# Nanobody mutants against a Bacillaceae phosphoglucomutase

The surface covered by the modelled nanobody consisted of β-strands and adjoining loops of an α-D-glucose-1,6-bisphosphate-dependent phosphoglucomutase from Bacillaceae. It mixed aromatic and aliphatic side chains with charged and polar ones. The sequence used may represent only one domain of the enzyme.

Target sequence: MYEGLLEIFEKYGYYRESLRSLTLKGKDGAEQIANILAAFRKEPPKEIAGVEVVAIEDYLISKRTIVATGEEQTIDLPRSNVLKYHLANGSWFCLRPSGTEPKAKFYFGVRGTSLQESEELVAALENAVMAIVHQIVNV

Starting nanobody (VHH): EVQLVESGGGVVQPGGSLRLSCVASRIGYSIDIAAWYRQTPGNQRDWLATIDDEGDTQYADSVKGRFTVSRDNAKNTVYLQMNSLRPEDTALYYCRDNIFDYWGQGTLVTVSS

A model of the two together, with the target as the first chain:
């Protein structure tokens, strides 16, 4: 089974997805989670892990922005507190608060040309995003 | 690669019920925020309902009270229970994972006498 999965990945590309969670305990935890989302909205990163951000989707205001041109497109979905950033190499990351706990969820997606490259891409993306998050919050 | 598969569509009389299913088809992939959409010919897809990974739900006004979205995380499956169906509910129904932007191929629901 594992060897068969490697053959499929070599033929169609090497996808990696991952999830990281940050739980902020204490009575101000929910406000700190909201501050993470607010900071990303107010000052979106222009690049992450050395890769340019090319599109930003903000589902709270139903807008997709193409960074190079400033073109805005409407997202025809119900509003939700979800932010998604698309990178020039096809990677992306997404963040949202949990509905019931002072927790933020961070989702990462990459597609490499090899298993090793995909592992390196997802690790670099995770580390860069979480470094930004830690600068925003006092943990 | 197909990540989501819908099923359960069919023909039903007005006032009837159907239950749609959406199952993740890849090992190691779990559905996160799932949404149901429908589309009639010549129109854009309309959002109907959303359920997050913790079970919190949202509904479009047009289906609230008649449709219920639910999930079984052990089966990696999301459901849409459709009750009190009307002819205007006739459409192709799609499942989407809003986090990963995966779509199913759709399942047809026809409501007619």
């Amino acid at each position: 089974m594992y060897e068969g999965l490697l053959e499929i990945f070599e033929k169609y590309g090497y996808y990696r997805e991952s999830l990281r969670s940050l739980t902020l305990k204490g009575k101000d935890g929910a406000e700190q989670i909201a501050n993470i989302l607010a900071a990303f909205r107010k000052e979106p990163p222009k690049e992450i892990a050395g890769v340019e951000v090319v599109a930003i989707e903000d589902y709270l205001i139903s807008k997709r922005t193409i960074v190079a041109t400033g073109e805005e497109q409407t997202i025809d979905l119900p509003r939700s507190n979800v932010l998604k950033y698309h990178l020039a190499n096809g990677s992306w990351f997404c963040l949202r608060p949990s509905g019931t706990e002072p927790k933020a969820k961070f989702y990462f997606g990459v597609r490499g040309t090899s298993l090793q490259e995909s592992e390196e891409l997802v690790a670099a993306l995770e580390n860069a995003v979480m470094a930004i998050v830690h600068q925003i919050v006092n943990v | 690669e197909v990540q989501l598969v819908e099923s359960g569509g069919g023909v039903v009389q007005p006032g009837g019920s159907l239950r749609l299913s959406c199952v993740a088809s890849r090992i190691g992939y779990s559905i996160d925020i799932a949404a149901w959409y429908r589309q009639t010919p010549g129109n854009q897809r309309d959002w109907l309902a959303t359920i997050d990974d913790e079970g919190d739900t949202q509904y479009a006004d047009s289906v609230k009270g008649r449709f219920t979205v639910s999930r079984d995380n052990a089966k990696n499956t999301v459901y849409l229970q459709m009750n009190s169906l009307r002819p205007e509910d006739t459409a192709l129904y799609y499942c989407r994972d809003n986090i990963f932007d995966y779509w199913g191929q759709g399942t047809l629901v026809t409501v007619s006498s």

All structures and binding effects described here were computed, and none of the nanobodies was made or assayed. Residues were numbered sequentially along each chain, without an antibody numbering scheme. Each mutant was built on and compared with the template, meaning the best design up to that point. The first template was the starting nanobody, which could not be placed reliably on the target.

## 1. F100→E

Replacing binder F100 in CDR3 with glutamate lowered predicted affinity. The replacement exchanged an aromatic ring for a negative charge, which is costly to bury. Neither design had a dependable binding mode, however, so no particular contact could be blamed.

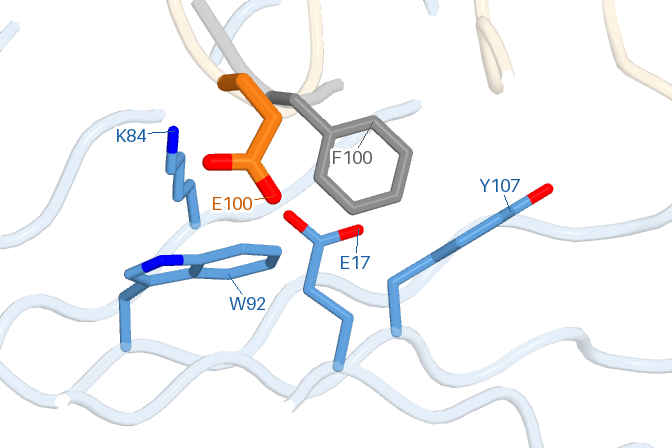
Binder replacement F100→E near target E17, K84, W92 and Y107, with the old side chain in gray, the new one in orange and target residues in blue. Only one of the repeated predictions is pictured each time, with dashes for its possible hydrogen bonds; the text follows the consensus of the predictions, so the two can differ.

## 2. D101→L

The CDR3 mutant D101→L scored below the template. Leucine removed a charge and added hydrophobic surface, but the nanobody's position remained uncertain and offered no structural explanation.

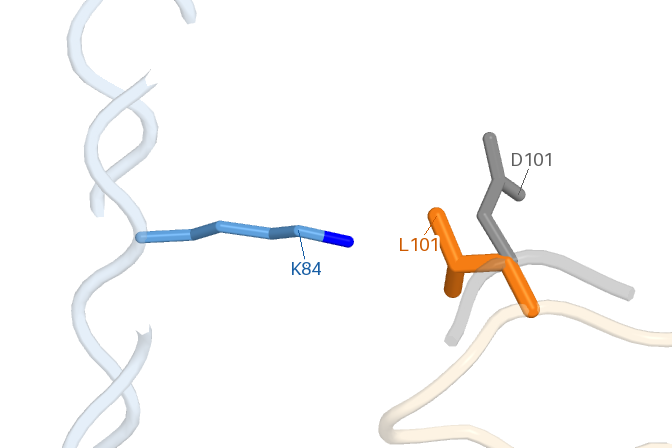
Binder replacement D101→L beside target K84.

## 3. I99→T

With I99→T, also in CDR3, predicted affinity fell. Threonine kept the branched shape of isoleucine in a smaller, more polar form. Reduced hydrophobic surface may have mattered, although there was no trustworthy complex in which to check this.

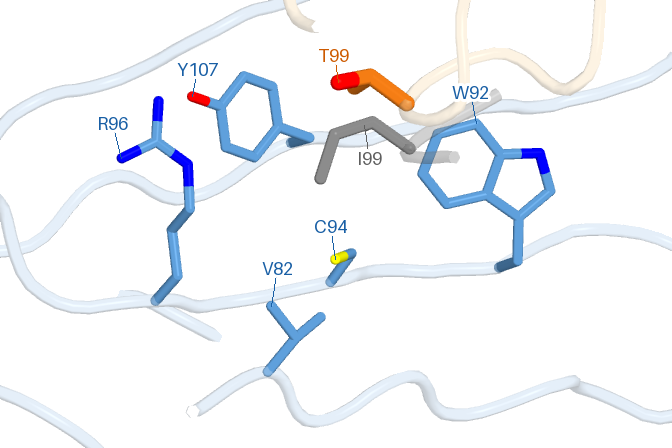
Binder replacement I99→T with target V82, W92, C94, R96 and Y107.

## 4. D32→L, Q58→Y and R96→T

This mutant combined D32→L in CDR1, Q58→Y in CDR2 and R96→T in the binder's CDR3, and it scored below the template. It removed charges of both signs and added an aromatic ring. The binding mode stayed unresolved, and the individual effects could not be separated.

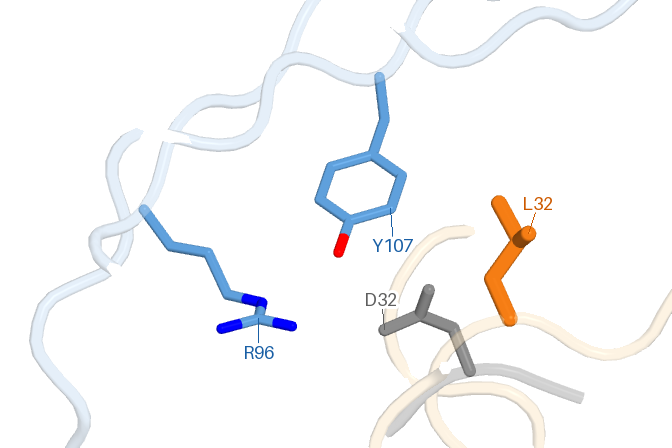
Binder replacement D32→L near target R96 and Y107.

## 5. R26→F

Predicted affinity declined when binder R26 in CDR1 became phenylalanine. Trading a flexible, positive side chain for a hydrophobic ring did not settle the nanobody on the target, and the cause of the decline was unclear.

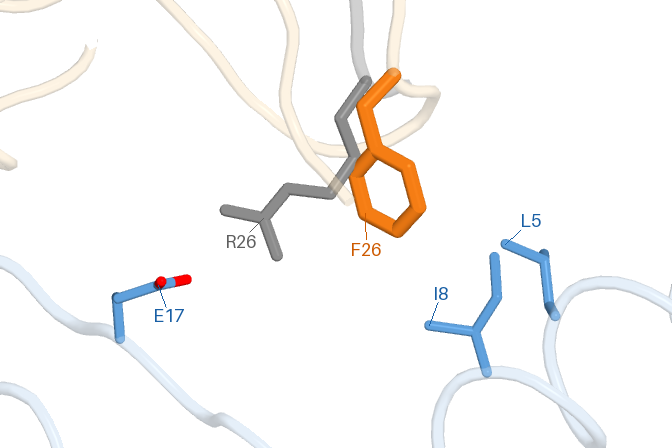
Binder replacement R26→F with target L5, I8 and E17.

## 6. Q58→H

The CDR2 replacement Q58→H scored below the template. Histidine can form hydrogen bonds, as glutamine can, but its ring is more rigid. Whether that mattered could not be judged, because neither design docked convincingly.

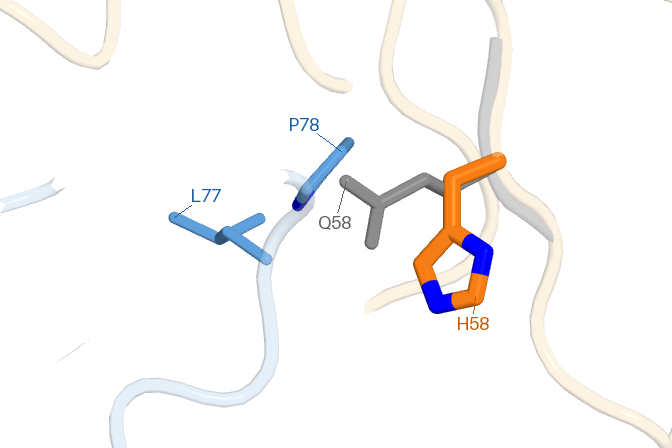
Binder replacement Q58→H near target L77 and P78, with the old binder laid onto the new pose.

## 7. I99→T, F100→W and D101→S

Making I99→T, F100→W and D101→S together in CDR3 reduced predicted affinity. The larger aromatic ring and the removal of a charge did not rescue the threonine, which had already been unfavorable alone. No reliable interface emerged, and the starting nanobody remained the template.

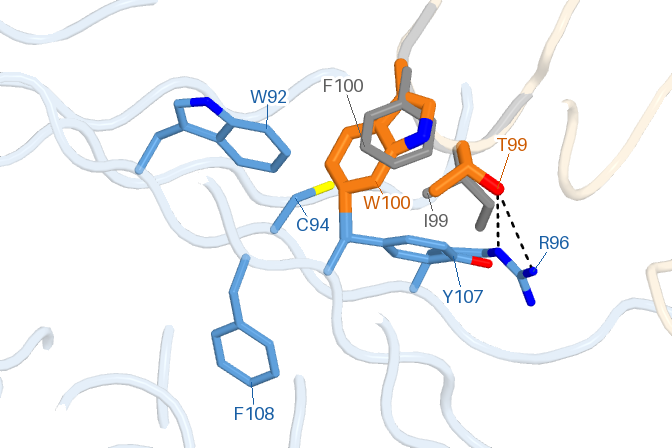
Binder replacements I99→T and F100→W with target W92, C94, R96, Y107 and F108, the old binder laid onto the new pose.

## 8. I33→M and D52→S

Predicted affinity rose with I33→M in CDR1 and D52→S in CDR2. The nanobody now adopted a credible pose, in which binder M33 lay against target R96 and binder S52 made no persistent contact.

Methionine is unbranched and flexible, which may have let it fit along the arginine side chain better than isoleucine did. Neither replacement was tried alone, so this remained an inference. Both entered the template.

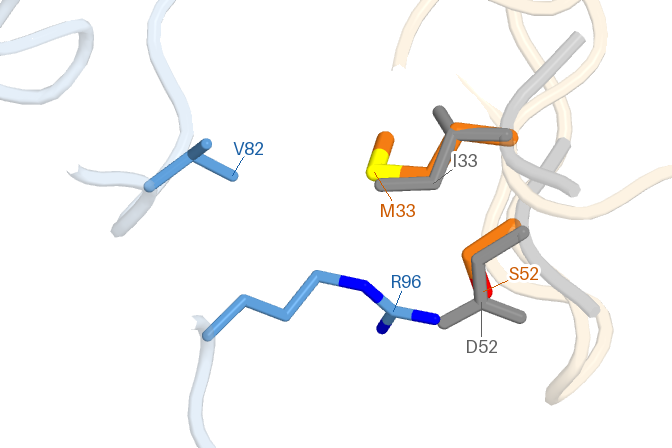
Binder replacements I33→M and D52→S near target V82 and R96.

## 9. G28→I

The CDR1 mutant G28→I scored far below the new template. Binder G28 had made no lasting contact with the target, yet with isoleucine in its place the pose became unreliable. The contacts did not account for this. An indirect effect on the loop was possible, since isoleucine restricts the backbone much more than glycine does. The template was unchanged.

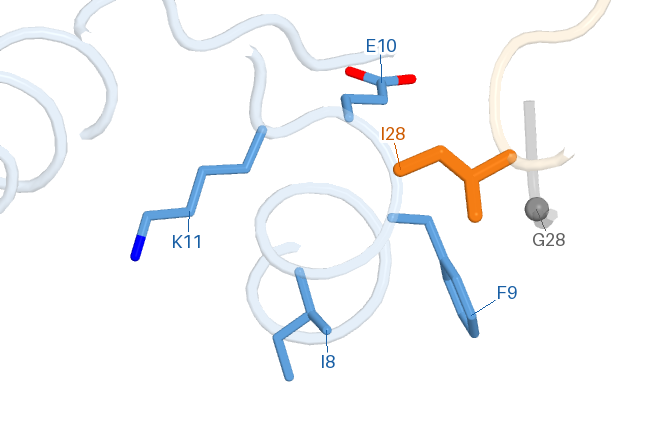
Binder replacement G28→I with target I8, F9, E10 and K11.

## 10. G28→I, S52→D and N98→I

When G28→I was combined with S52→D in CDR2 and N98→I in CDR3, predicted affinity rose. None of the three outgoing residues had held a consistent contact, and binder I28 made none either. The restored D52 only grazed target R96, whereas binder I98 rested against target L77. Elsewhere, binder Q58 gained contact with target P78, and framework Y37 lost its contact with target L77.

Isoleucine was chemically a better partner for a leucine than asparagine had been, and aspartate complemented the arginine's charge. Either or both could have contributed. Because G28→I had been strongly unfavorable alone, its effect evidently depended on, or was outweighed by, the other replacements. All three were carried forward.

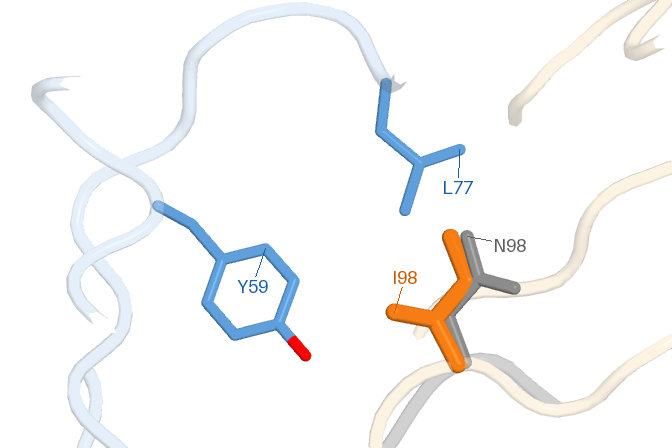
Binder replacement N98→I beside target Y59 and L77.

## 11. S30→G

The CDR1 mutant S30→G scored above the template and took its place. Neither serine nor glycine engaged the target steadily, and the salt bridge between binder D32 and target R96 disappeared, so the contacts did not explain the gain. Glycine may have allowed CDR1 a backbone shape that better suited the rest of the interface.

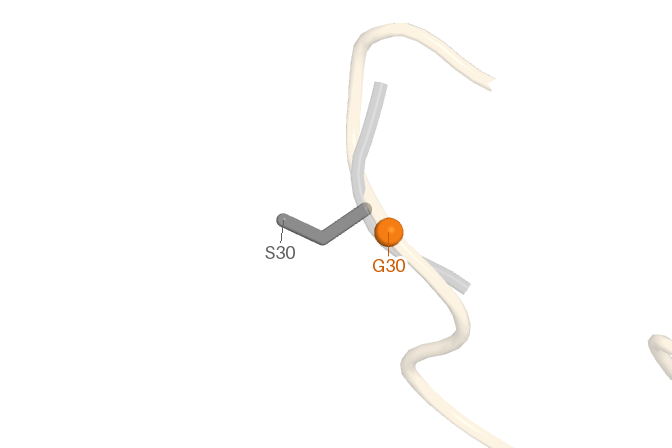
Binder replacement S30→G, with no target residue close enough to be drawn.

## 12. Q58→V

Predicted affinity fell with Q58→V in CDR2. Binder Q58 had lain against target P78 while forming a hydrogen bond to the backbone of target R79. Valine kept the proline contact but had no polar group for that bond. Binder M33 also lost contact with target V82, while the salt bridge from binder D32 to target R96 returned.

The position therefore appeared to need a polar tip as well as a surface to set against the proline. Glutamine was retained.

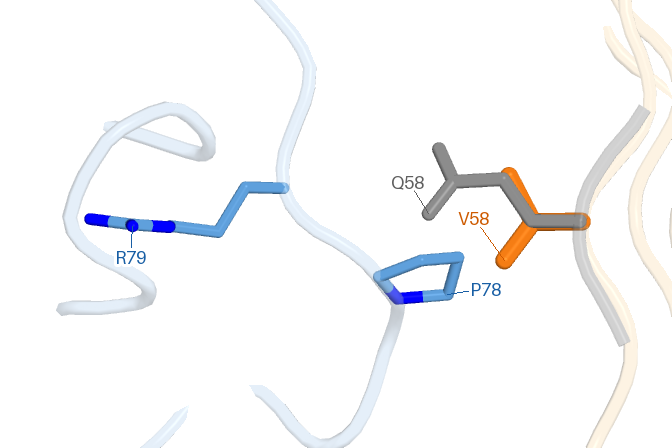
Binder replacement Q58→V with target P78 and R79.

## 13. D53→F, I98→Q and I99→S

The mutant carrying D53→F in CDR2 with I98→Q and I99→S in CDR3 scored far below the template, and it could no longer be placed with confidence. In the template, binder D53 had formed salt bridges with target R96 and K105, and binder I98 had contacted target L77. Binder I99 had nestled against target C94 and Y107, with a backbone hydrogen bond to target K84.

The replacements removed a complementary charge and made two hydrophobic positions polar. Any of these changes could have destabilized the modelled complex, and none was kept.

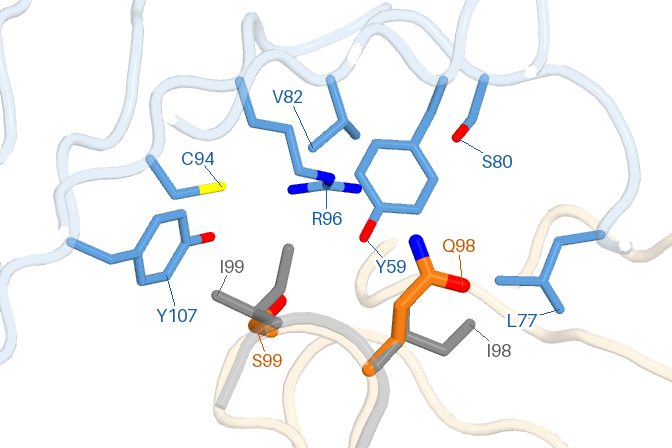
Binder replacements I99→S and I98→Q with target Y59, L77, S80, V82, C94, R96 and Y107, the mutant laid onto the earlier design's pose.

## 14. I99→F, F100→L and Y102→F

The CDR3 replacements I99→F, F100→L and Y102→F caused a steep fall in predicted affinity and left the binding mode undefined. Beside the I99 contacts already described, binder F100 had lain against target E17, W92 and Y107. Binder Y102 had both touched target E17 and hydrogen-bonded to it.

All the new side chains were hydrophobic, so that property alone was apparently insufficient. Phenylalanine may have been too bulky at 99, leucine lacked a flat aromatic face at 100, and phenylalanine lacked the hydroxyl at 102. Their separate costs were unknown, and the template stayed as it was.

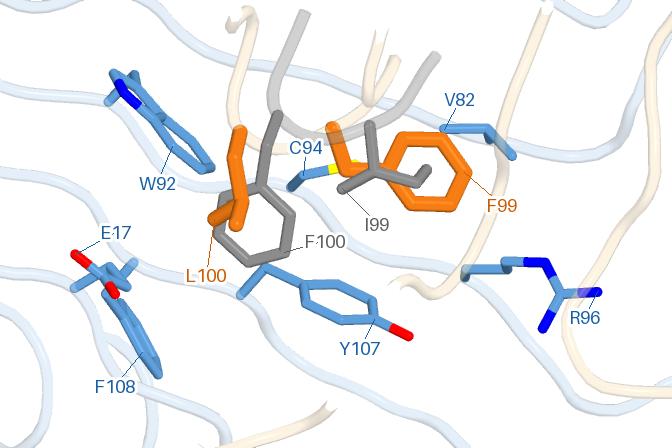
Binder replacements I99→F and F100→L with target E17, V82, W92, C94, R96, Y107 and F108.

## 15. Q58→L

With Q58→L in CDR2, the mutant scored far below the template. Like valine, leucine preserved the contact with target P78 but gave up the hydrogen bond to the backbone of target R79. Binder M33 again lost target V82, and binder D32 again paired with target R96.

Leucine is closer to glutamine in size, so its failure supported a need for the amide group. The contacts did not show why this loss was large when the loss with valine had been more moderate.

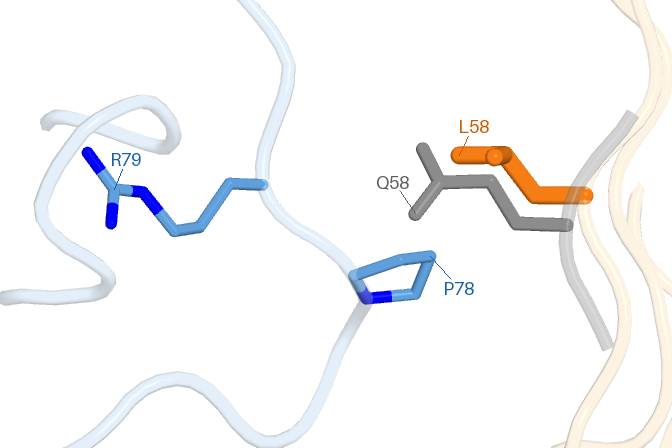
Binder replacement Q58→L with target P78 and R79.

## Final design and preferences of the target

The best design was mutant 11, which differed from the start by G28→I, S30→G, I33→M and N98→I. Its predicted affinity was far above that of the starting nanobody, although the modelled interface carried only moderate confidence.

Final nanobody: EVQLVESGGGVVQPGGSLRLSCVASRIIYGIDMAAWYRQTPGNQRDWLATIDDEGDTQYADSVKGRFTVSRDNAKNTVYLQMNSLRPEDTALYYCRDIIFDYWGQGTLVTVSS

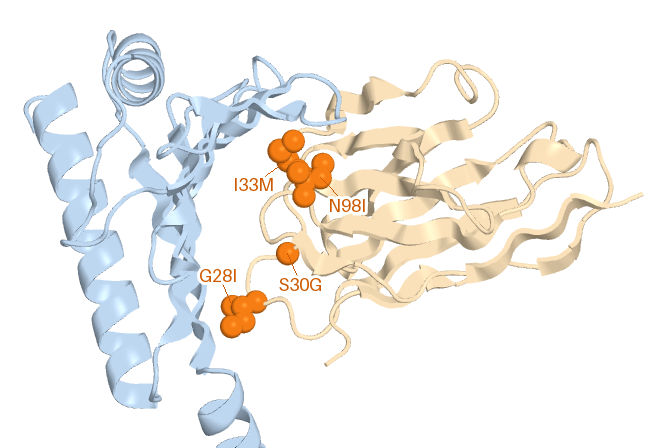
The whole final complex, with the target in pale blue, the binder in pale orange and side chains that differ from the start as orange spheres.

The predictions favored hydrophobic side chains of suitable shape over the target's nonpolar surface. Binder I99 and F100 covered the strand residues C94, W92 and Y107, while binder M33 lay on target V82 and R96. Binder I98 met target L77, and framework W47 met L77 and P78.

Acidic side chains suited the target's basic residues. In the final model, binder D52 paired with target R96, binder D53 with R96 and K105, and binder D32 with K105 while also hydrogen-bonding to Y107. Around the edge, binder Q58 bonded to the backbone of target R79, and binder E54 to the target loop S98–T100. Binder Y102 bonded to target E17, and binder Y29 reached that residue's backbone while resting on target S18 and L19. Several of these binder positions were never varied alone, so their importance rested mainly on the modelled contacts.

Overall, the predictions favored aliphatic residues at binder positions 33, 98 and 99, an aromatic ring at 100, acids facing target R96 and K105, glutamine at 58 and glycine at 30. They argued against aliphatic replacements at 58, G28→I on its own, and combinations that made the CDR3 contacts polar or reshaped their side chains.